How can a small helical protein cover greasy side chains while satisfying the charges scattered among them? That is the problem at this site on an integrase catalytic domain-containing protein, where tryptophan, phenylalanine and methionine lie beside arginines and aspartates. The structures and binding outcomes described here are computational estimates, and none has been measured.

Target sequence: MRKLMVQHGVRARHKRKYIATTNSKHGLPVAPNLLERNFTAPAPNRVWTSDITYVATAYGWLYLAVIIDLFSRQVVGWSMQPHMKAEFVTDALRMAWFRRRPDASVIVHSDRGSRYCGGLFQDTLKAYGMRSSMSRRGDYWDAPTESPWGSLKVARLHSRRFPTRRAAMDEIVDWLGFYNARRLHSTLNYVSPMTFEKNWAAAQLGQAA

Starting 75-residue minibinder: GLKSLLKKTKGMSLEEAKKEFKKFMKRFAKKKGYTKLQEKALFSIFFSVYKLMVNEDGDTSKFKYRIHLFFPEVD

Folding the sequences together gives this model.
């Protein structure tokens, strides 16, 4: 795997700038698609989605996984590693679970890649009382239409080459803080993800009445 | 706290540091009243961040900042 990452780091400058982050051709069991292209949620902690991307550094690739709350588009968990082993995506889930303390079963939607189908991720979902949902093979419309990675790449990463994975991690952590707390979203009526959830929570306590 | 853990683990192998992180997390989780699942989650996250920082240049100066940004209750 390290040899492949080094080669793809060099090849990322051809016509295609991306490395495949998903292996969908495996024999592991695949969870059903519970969303059926319905990417709306009525409240926080009902549906979370997971997304993976990568960043080039002088030491090689840094891979990033996030867990996003579909209601507010808030990033509620993340993981950054030089690899994409099963613990990589599972740590993002652990962070989201710890931070959000959900009291009801959450649907966690992902692609059908081997990292999400693997026993570690699935066993962790079971331990947290969560349900797995996965996109169908070849169905690109089973993913949310917005991702923080597009904004991150344009805002912070487009013209930058990081000297180390640590330097890239520092920039991404800062960006995730800014994204959640301050970045305004037209789809949320021009508030940040955190403000959107705060306003919802206040309305539940009857303060909007 | 975390500062002491980072000082104590300086120069340790990853296996030795892992044991120290487990000890720290057990004490911290007990103090906060966290469940075993919560303790395991925190350990996995903290040690994964630690490993990345050590594997490159050994600079852990921003470790607490990165943890605190998403876990503000950890001091």
């Amino acid at each position: 795997m390290r040899k492949l990452m080094v080669q793809h780091g060099v090849r990322a400058r051809h016509k295609r700038k991306y490395i495949a982050t998903t292996n969908s051709k495996h024999g592991l069991p695949v969870a059903p698609n519970l969303l059926e292209r319905n990417f709306t949620a009525p409240a926080p902690n009902r549906v979370w989605t997971s997304d993976i991307t990568y960043v080039a550094t002088a030491y090689g690739w840094l891979y990033l996984a996030v867990i996003i709350d579909l209601f507010s588009r808030q990033v509620v968990g993340w993981s950054m590693q030089p690899h994409m082993k099963a613990e990589f995506v599972t740590d993002a889930l652990r962070m989201a679970w710890f931070r959000r303390r959900p009291d009801a079963s959450v649907i966690v939607h992902s692609d059908r890649g081997s990292r999400y189908c693997g026993g570690l991720f699935q066993d962790t979902l079971k331990a947290y009382g969560m349900r797995s949902s996965m996109s169908r093979r070849g169905d690109y419309w089973d993913a949310p239409t917005e991702s923080p990675w597009g904004s991150l790449k344009v805002a912070r990463l487009h013209s930058r080459r990081f000297p180390t994975r640590r330097a890239a991690m520092d920039e991404i952590v800062d960006w995730l803080g800014f994204y959640n707390a301050r970045r305004l979203h037209s789809t949320l009526n021009y508030v940040s993800p955190m403000t959107f959830e705060k306003n919802w929570a206040a309305a539940q306590l009857g303060q909007a009445a | 706290g975390l500062k002491s853990l980072l000082k104590k683990t300086k120069g340790m192998s990853l296996e030795e540091a892992k044991k120290e992180f487990k000890k720290f997390m057990k004490r911290f989780a007990k103090k906060k009243g966290y469940t075993k699942l919560q303790e395991k989650a925190l350990f996995s996250i903290f040690f994964s961040v630690y490993k990345l920082m050590v594997n490159e240049d050994g600079d852990t100066s921003k470790f607490k900042y990165r943890i605190h940004l998403f876990f503000p209750e950890v001091d």

Each trial makes several replacements in the parent sequence, the best binder so far. Replaced residues belong to the binder, and the partners they contact belong to the target.

## Trial 1: An aromatic cluster

Tyr34→Arg, Leu42→Tyr and Phe71→Ile alter three residues resting against target Phe98; loop residue Phe71 also meets Met95 and Arg99. Once these replacements are made, the binder is predicted to grip far more loosely than the parent sequence, which is kept. No reliable binding arrangement emerges, perhaps because adding charge and reshaping a nonpolar cluster spoils its fit.

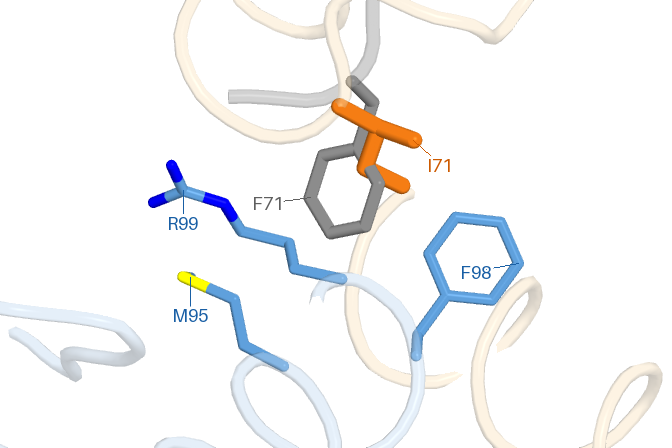
Phe71→Ile beside target Met95, Phe98 and Arg99, with the old side chain gray, the new one orange and target residues blue. In every panel, a dashed line is a polar contact in that particular model; only those that persist from model to model count as bonds in the text.

## Trial 2: Around target Phe98

Gln38→Glu charges a helix 3 residue lying against target Trp97 and Phe98, while Phe71→Leu removes the ring beside Met95, Phe98 and Arg99. Predicted affinity holds about steady, and the parent sequence stays. Glu38 adds a salt bridge to Arg101, but Leu71 no longer reaches Met95, so gain and loss may cancel.

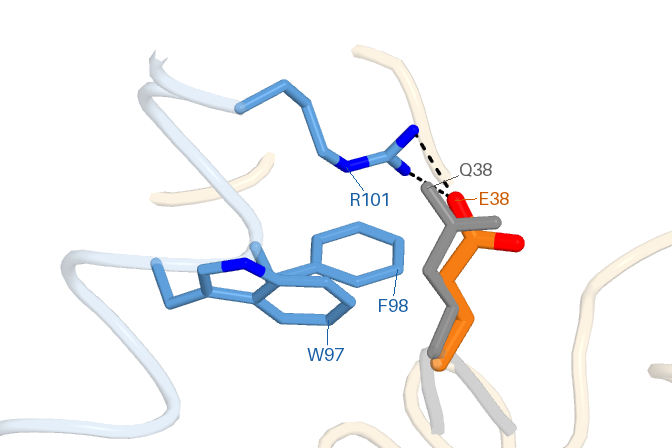
Gln38→Glu with target Trp97, Phe98 and Arg101.

## Trial 3: Polar residues on helix 4

Lys62→His and Tyr65→Asp replace a salt bridge partner of target Asp170 and a hydrogen bond partner of Asp174, respectively. Variant and parent sequence are expected to bind about equally, and neither replacement is kept. His62 only grazes Arg166 and Asp65 has no lasting partner, suggesting that the original bonds contribute little, as is common when water competes for polar groups.

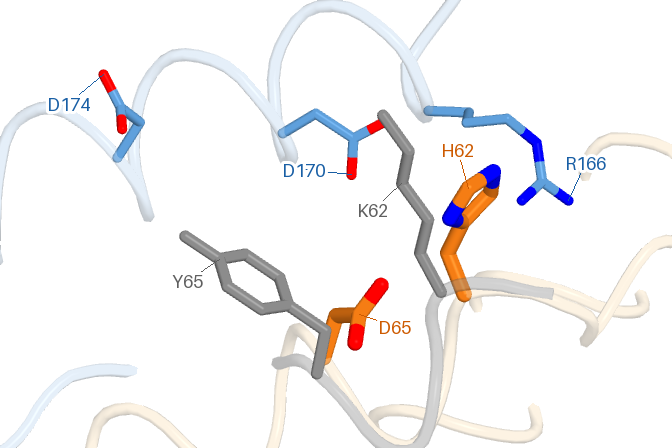
Lys62→His and Tyr65→Asp with target Arg166, Asp170 and Asp174.

## Trial 4: Charges on helix 3

Leu37→Arg changes a residue touching target Trp97 and Ala127, and Ser44→Glu one that hydrogen bonds to Asp91 and Arg94. Computed binding is down against the parent sequence, which stays. Arg37 keeps Trp97 and bonds to the Ala127 backbone, but Glu44 loses the serine's hydrogen bonds. Placing an acid near target Asp91 may also be costly.

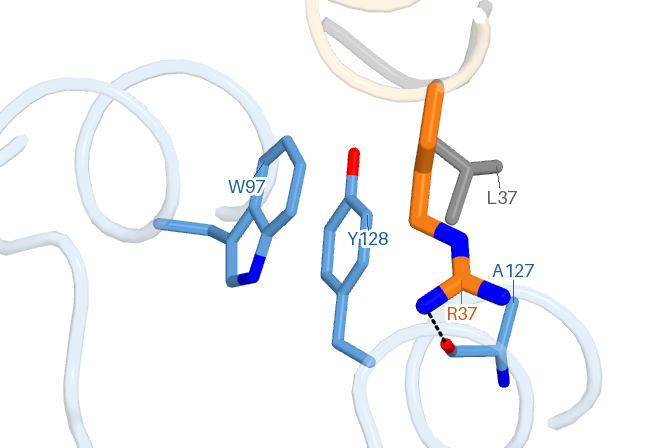
Leu37→Arg with target Trp97, Ala127 and Tyr128.

## Trial 5: Both ends of helix 3

Tyr34→Leu alters a loop contact with target Phe98. Glu56→Arg reverses a charge that pairs with Arg165, on a residue also touching Tyr59 and bonding to the Arg165 and Arg166 backbone. With both made, the modelled grip is far looser, and the parent sequence stands. The binder cannot be placed confidently; repulsion from the target's arginines is a plausible cause.

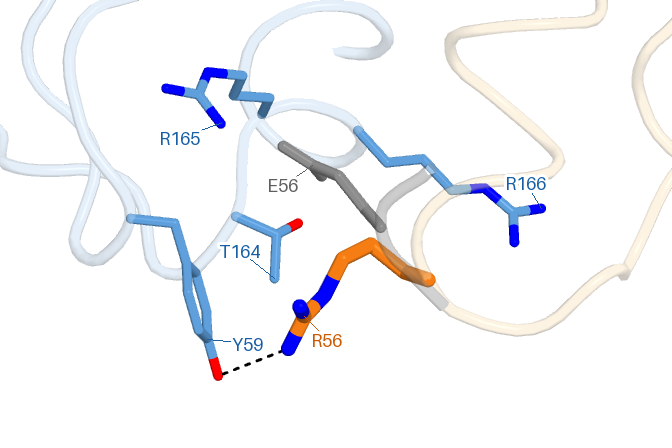
Glu56→Arg with target Tyr59, Arg165 and Arg166.

## Trial 6: Nonpolar shapes

Leu37→Phe, Ile45→Leu and Leu52→Val reshape helix 3 where it meets target Trp97 and Ala127, Arg94 and Met95, and Arg165 and Met169, respectively. Predicted affinity falls sharply, so none is kept. Without a trustworthy complex, contacts cannot explain the loss, though staying hydrophobic appears insufficient.

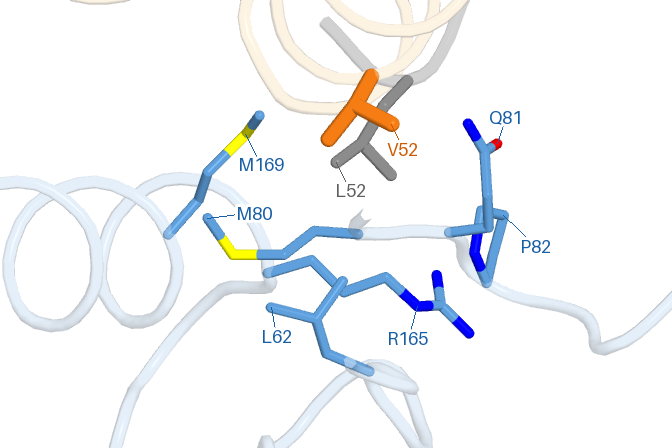
Leu52→Val with target Leu62, Met80, Arg165 and Met169.

## Trial 7: Neutral polar groups

Leu37→Gln, Arg66→Asn and Leu69→Tyr span both contacting helices. Leu37 touches target Trp97 and Ala127, Arg66 lies on Met169 and pairs with Asp170, and Leu69 meets Val173. The variant is predicted to bind far more weakly than the parent sequence and is dropped. Gln37 and Tyr69 stay in contact, but Asn66 disengages and binder Lys62 also loses its Asp170 salt bridge. Reduced packing on target Met169 and Trp78 may contribute.

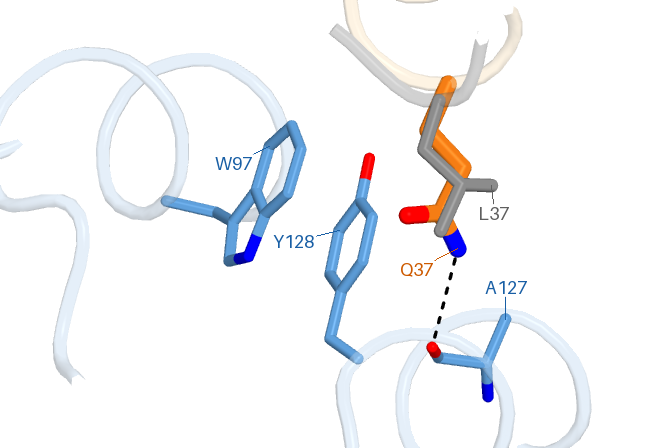
Leu37→Gln with target Trp97, Ala127 and Tyr128.

## Trial 8: A ring and two bases

Leu42→Tyr, Asp59→Lys and Tyr65→Arg replace residues that respectively touch target Phe98, brush Arg166 and bond to Asp174. Computed binding is far down, leaving the parent sequence in place. No dependable pose results. Tyr42 also features in trial 1, so crowding is possible, but so is repulsion between binder Lys59 and target Arg166.

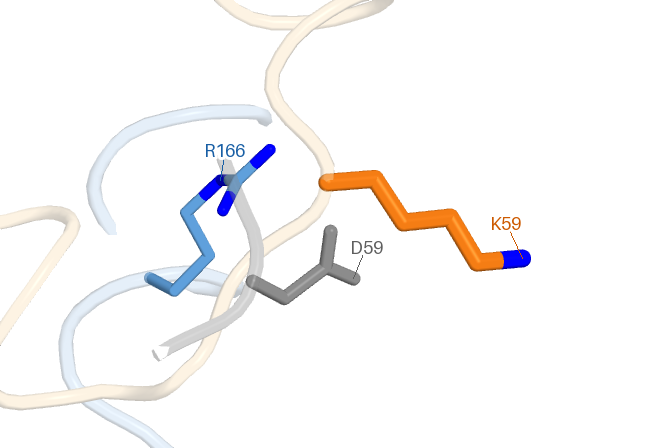
Asp59→Lys with target Arg166.

## Trial 9: Moving a lysine

Lys51→Met changes a residue with no stable partner, Glu56→Lys the acid paired with target Arg165, and Tyr65→Leu the residue bonded to Asp174. Once these are made, the binder is expected to hold far more loosely, and the parent sequence remains. None of the new side chains engages the target steadily. Since trial 3 tolerates losing Tyr65, charge reversal at position 56 is the likeliest cause, echoing trial 5.

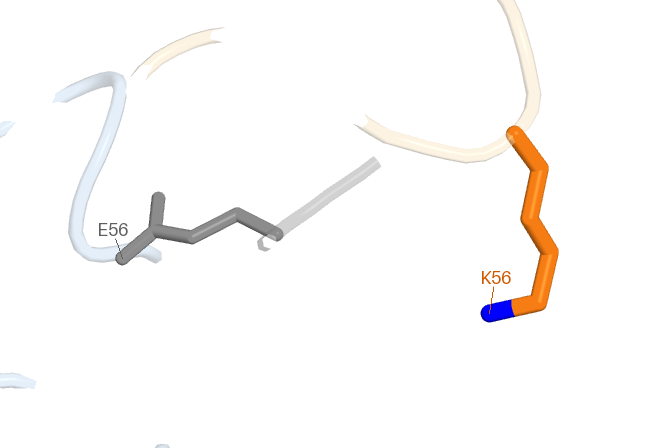
Glu56→Lys, with the old binder laid onto the new pose and no target residue close enough to draw.

## Trial 10: The middle of helix 3

Ser44→His replaces the serine bonded to target Asp91 and Arg94, and Ile45→Val trims a residue against Arg94 and Met95. Predicted affinity goes up, and both replacements enter the parent sequence. His44 lies against Arg94 without the serine's hydrogen bonds, Val45 keeps its partners, and binder Leu52 gains target Leu62. The smaller valine may let the helix settle better, though neither change is tested alone.

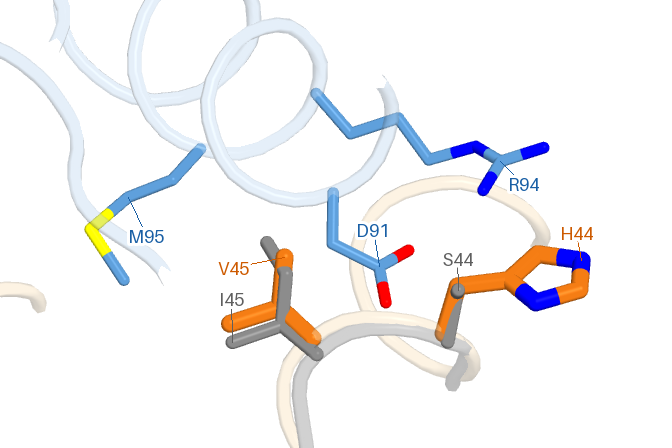
Ile45→Val and Ser44→His with target Asp91, Arg94 and Met95.

## Trial 11: Redistributing charge

Ala41→Asp enlarges a residue against target Arg94 and Trp97. Asp59→Gln replaces a loop acid now paired with Arg166, and Arg66→Lys alters a partner of Met169 and Asp170. Set beside the parent sequence, the variant binds more weakly in the model and is dropped. Asp41 pairs with Arg94, but the pose shifts, binder Leu37 loses its packing, and Gln59 and Lys66 disengage. The new salt bridge apparently cannot repay these losses.

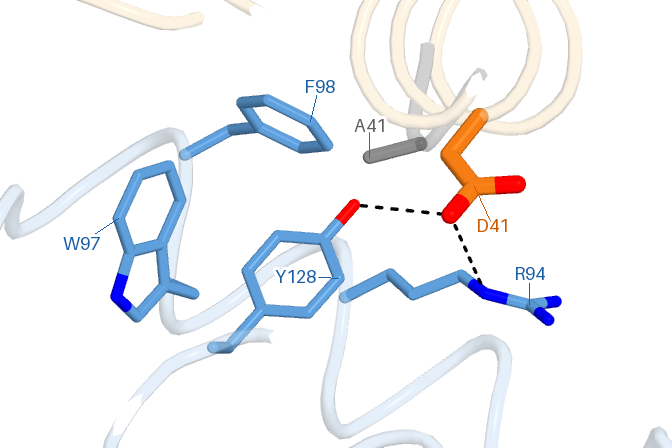
Ala41→Asp with target Arg94, Trp97, Phe98 and Tyr128.

## Trial 12: Serine, tyrosine and aspartate

His44→Ser changes the residue against target Arg94, and Glu73→Asp shortens the loop acid paired with Arg101. Arg66→Tyr replaces a side chain that meets Met169 and Asp170 but sits near the like-charged Arg166. Predicted binding is up, making this the parent sequence. Tyr66 packs against Trp78, Met169 and Val173 and bonds to Asp170; Ser44 regains its hydrogen bonds, while Asp73 has no steady partner. Added packing and less repulsion plausibly outweigh the lost salt bridges.

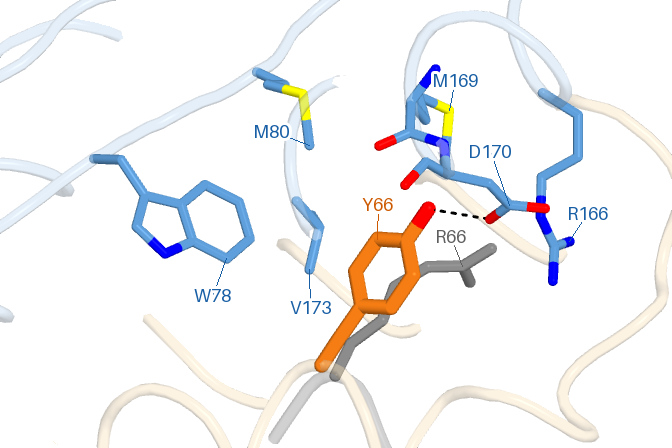
Arg66→Tyr with target Trp78, Arg166, Met169, Asp170 and Val173.

## Trial 13: Histidine, arginine and methionine

Ser44→His replaces the partner of target Asp91 and Arg94, Tyr66→Arg removes the ring on Trp78, Met169 and Val173, and Ile67→Met alters a helix 4 residue without stable target contact. With these made, the binder is predicted to grip more tightly, and it becomes the parent sequence. His44 again rests on Arg94, but Arg66 now meets Val173 and pairs with Asp174, away from Arg166. Met67 only skims Trp78. This design differs from trial 10's only by Met67 and Asp73, so one or both may help the arginine adopt its new position.

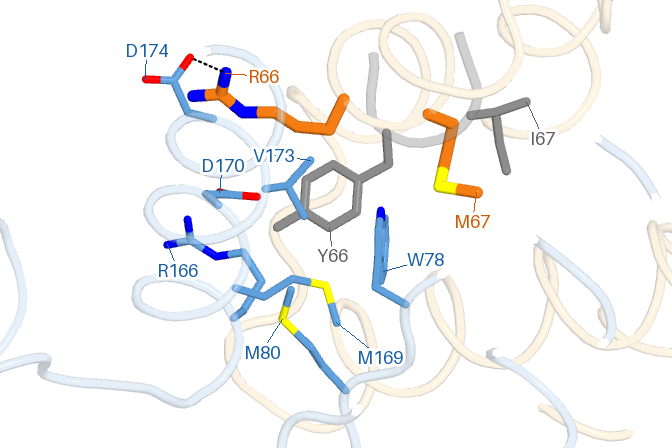
Tyr66→Arg and Ile67→Met with target Trp78, Met169, Val173 and Asp174.

## Trial 14: A loop and helix 4

Gly58→Leu changes a loop residue with no steady partner, and Arg66→His the residue paired with target Asp174. Phe70→Met replaces a ring nestled among Trp78, Arg99, Val173, Leu176 and Gly177. Computed affinity goes down, and the parent sequence stays. His66 bonds to Asp170 instead, while Met70 packs only against Trp78 and Met95. A flexible chain probably fills this pocket less well, although the lost salt bridge may matter too.

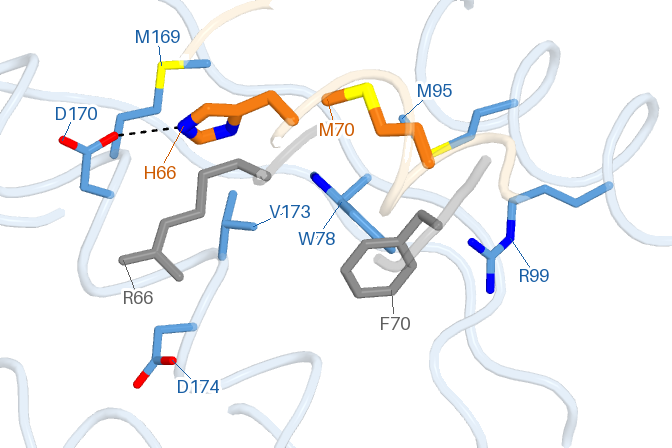
Phe70→Met and Arg66→His with target Trp78, Met95, Asp170 and Asp174.

## Trial 15: An amide and two charges

Ser48→Gln changes a residue just brushing target Gln81 and Asp91, Met53→Lys one resting on Arg166, and Phe70→Asp the ring in the Trp78 pocket. The variant is expected to bind far more weakly than the parent sequence, which is retained. Gln48 bonds to Gln81 and Lys53 pairs with Asp170, though close to Arg166. Asp70 hardly contacts the pocket, whose largely nonpolar lining probably suits a small acid poorly.

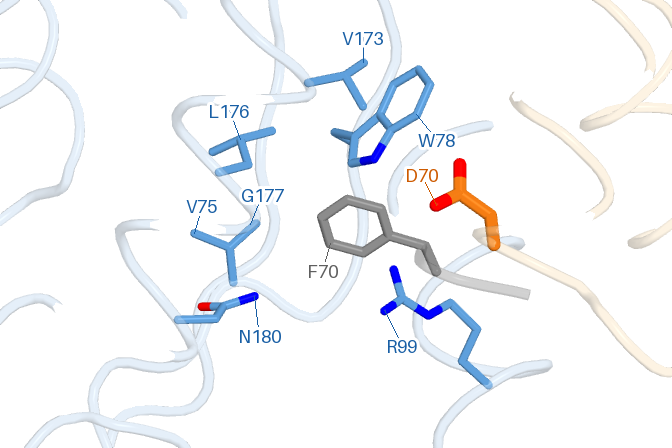
Phe70→Asp with target Trp78, Arg99, Val173 and Leu176.

## Trial 16: Larger side chains

Leu42→Trp enlarges a residue on target Phe98, and Ser48→Arg one at the fringe of Gln81 and Asp91. Modelled binding is far down, so neither is kept. Trp42 still meets Phe98 and Arg48 forms salt bridges with Glu87 and Asp91, yet binder Val49 loses Trp78 and Met169. The added bulk may prop helix 3 away from its nonpolar seat.

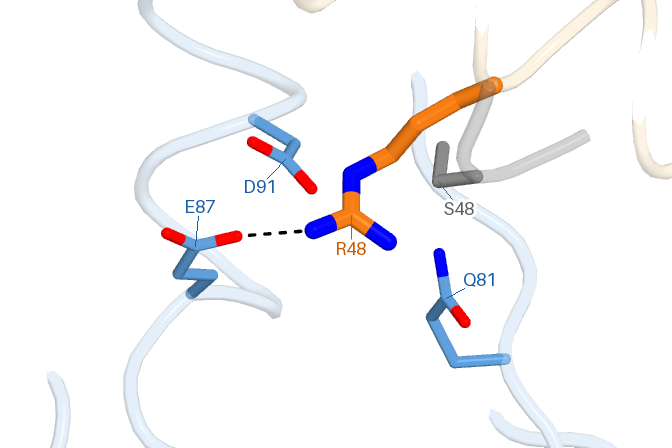
Ser48→Arg with target Gln81, Glu87 and Asp91.

## Trial 17: Isoleucine and two tyrosines

Asn55→Ile changes a residue without a lasting partner, Asp59→Tyr the acid paired with target Arg166, and Phe70→Tyr the ring in the Trp78 pocket. Once these are made, the predicted grip is far looser, and the parent sequence stands. Ile55 reaches Pro82, but binder Tyr59 offers Arg166 only a backbone hydrogen bond, and Tyr70 has no steady contact. The pocket may lack room for even a hydroxyl.

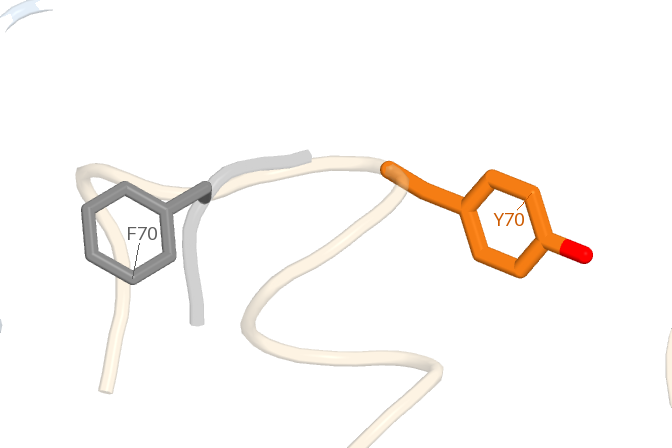
Phe70→Tyr, with the old binder overlaid on the new pose and no target residue near enough to show.

## Trial 18: Two rings and a serine

Tyr34→Trp alters a contact with target Phe98, Lys40→Tyr removes a positive charge near Arg94, and Phe70→Ser shrinks the residue in the Trp78 pocket. Predicted affinity drops steeply, and the parent sequence is kept. Trp34 retains Phe98, Tyr40 grazes Arg94, and Ser70 hydrogen bonds to Trp78. That bond probably cannot replace the ring's packing.

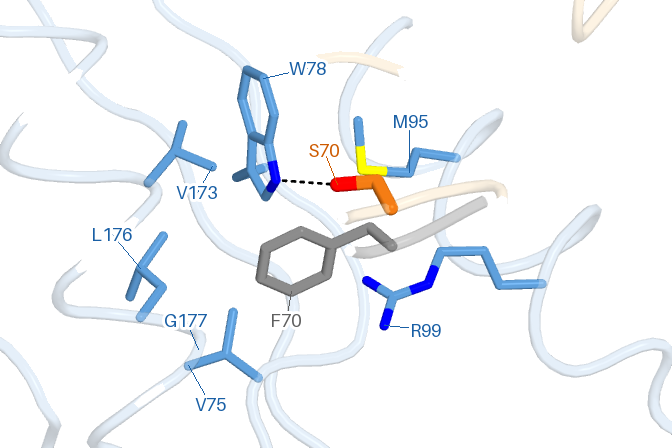
Phe70→Ser with target Trp78, Arg99, Val173 and Leu176.

## What this target wants

The best design is that of trial 13, predicted to bind far better than the start. It carries Ser44→His, Ile45→Val, Ile67→Met and Glu73→Asp.

Final sequence: GLKSLLKKTKGMSLEEAKKEFKKFMKRFAKKKGYTKLQEKALFHVFFSVYKLMVNEDGDTSKFKYRMHLFFPDVD

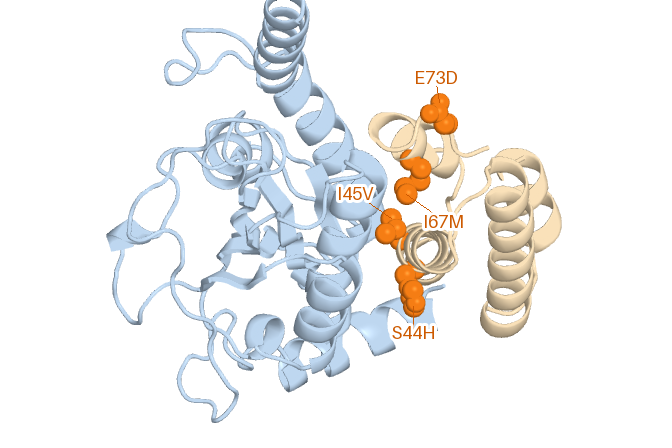
The final complex, with the target pale blue, the binder pale orange and side chains that differ from the start as orange spheres.

The predictions favor a closely fitted nonpolar core. Binder Phe70 occupies the pocket by target Trp78, and every variant replacing it fares worse, though always alongside other changes. Binder Tyr34, Leu42 and Phe71 surround target Phe98, while Leu37, small Ala41, Val45, Val49 and Leu52 form an aliphatic face running from target Trp97 to Met169.

Around that core, they favor acids at binder positions 56, 57 and 59, facing target Arg165 and Arg166. Position 66 suits arginine or tyrosine, both able to combine packing with a polar bond, and position 44 accepts histidine or serine. The polar bonds of binder Lys62, Tyr65 and Glu73 appear dispensable.

The predictions argue against positive charge at binder position 56, acids at 41 or 44, and bulky rings at 42. They also disfavor gaining a salt bridge at the expense of nonpolar packing.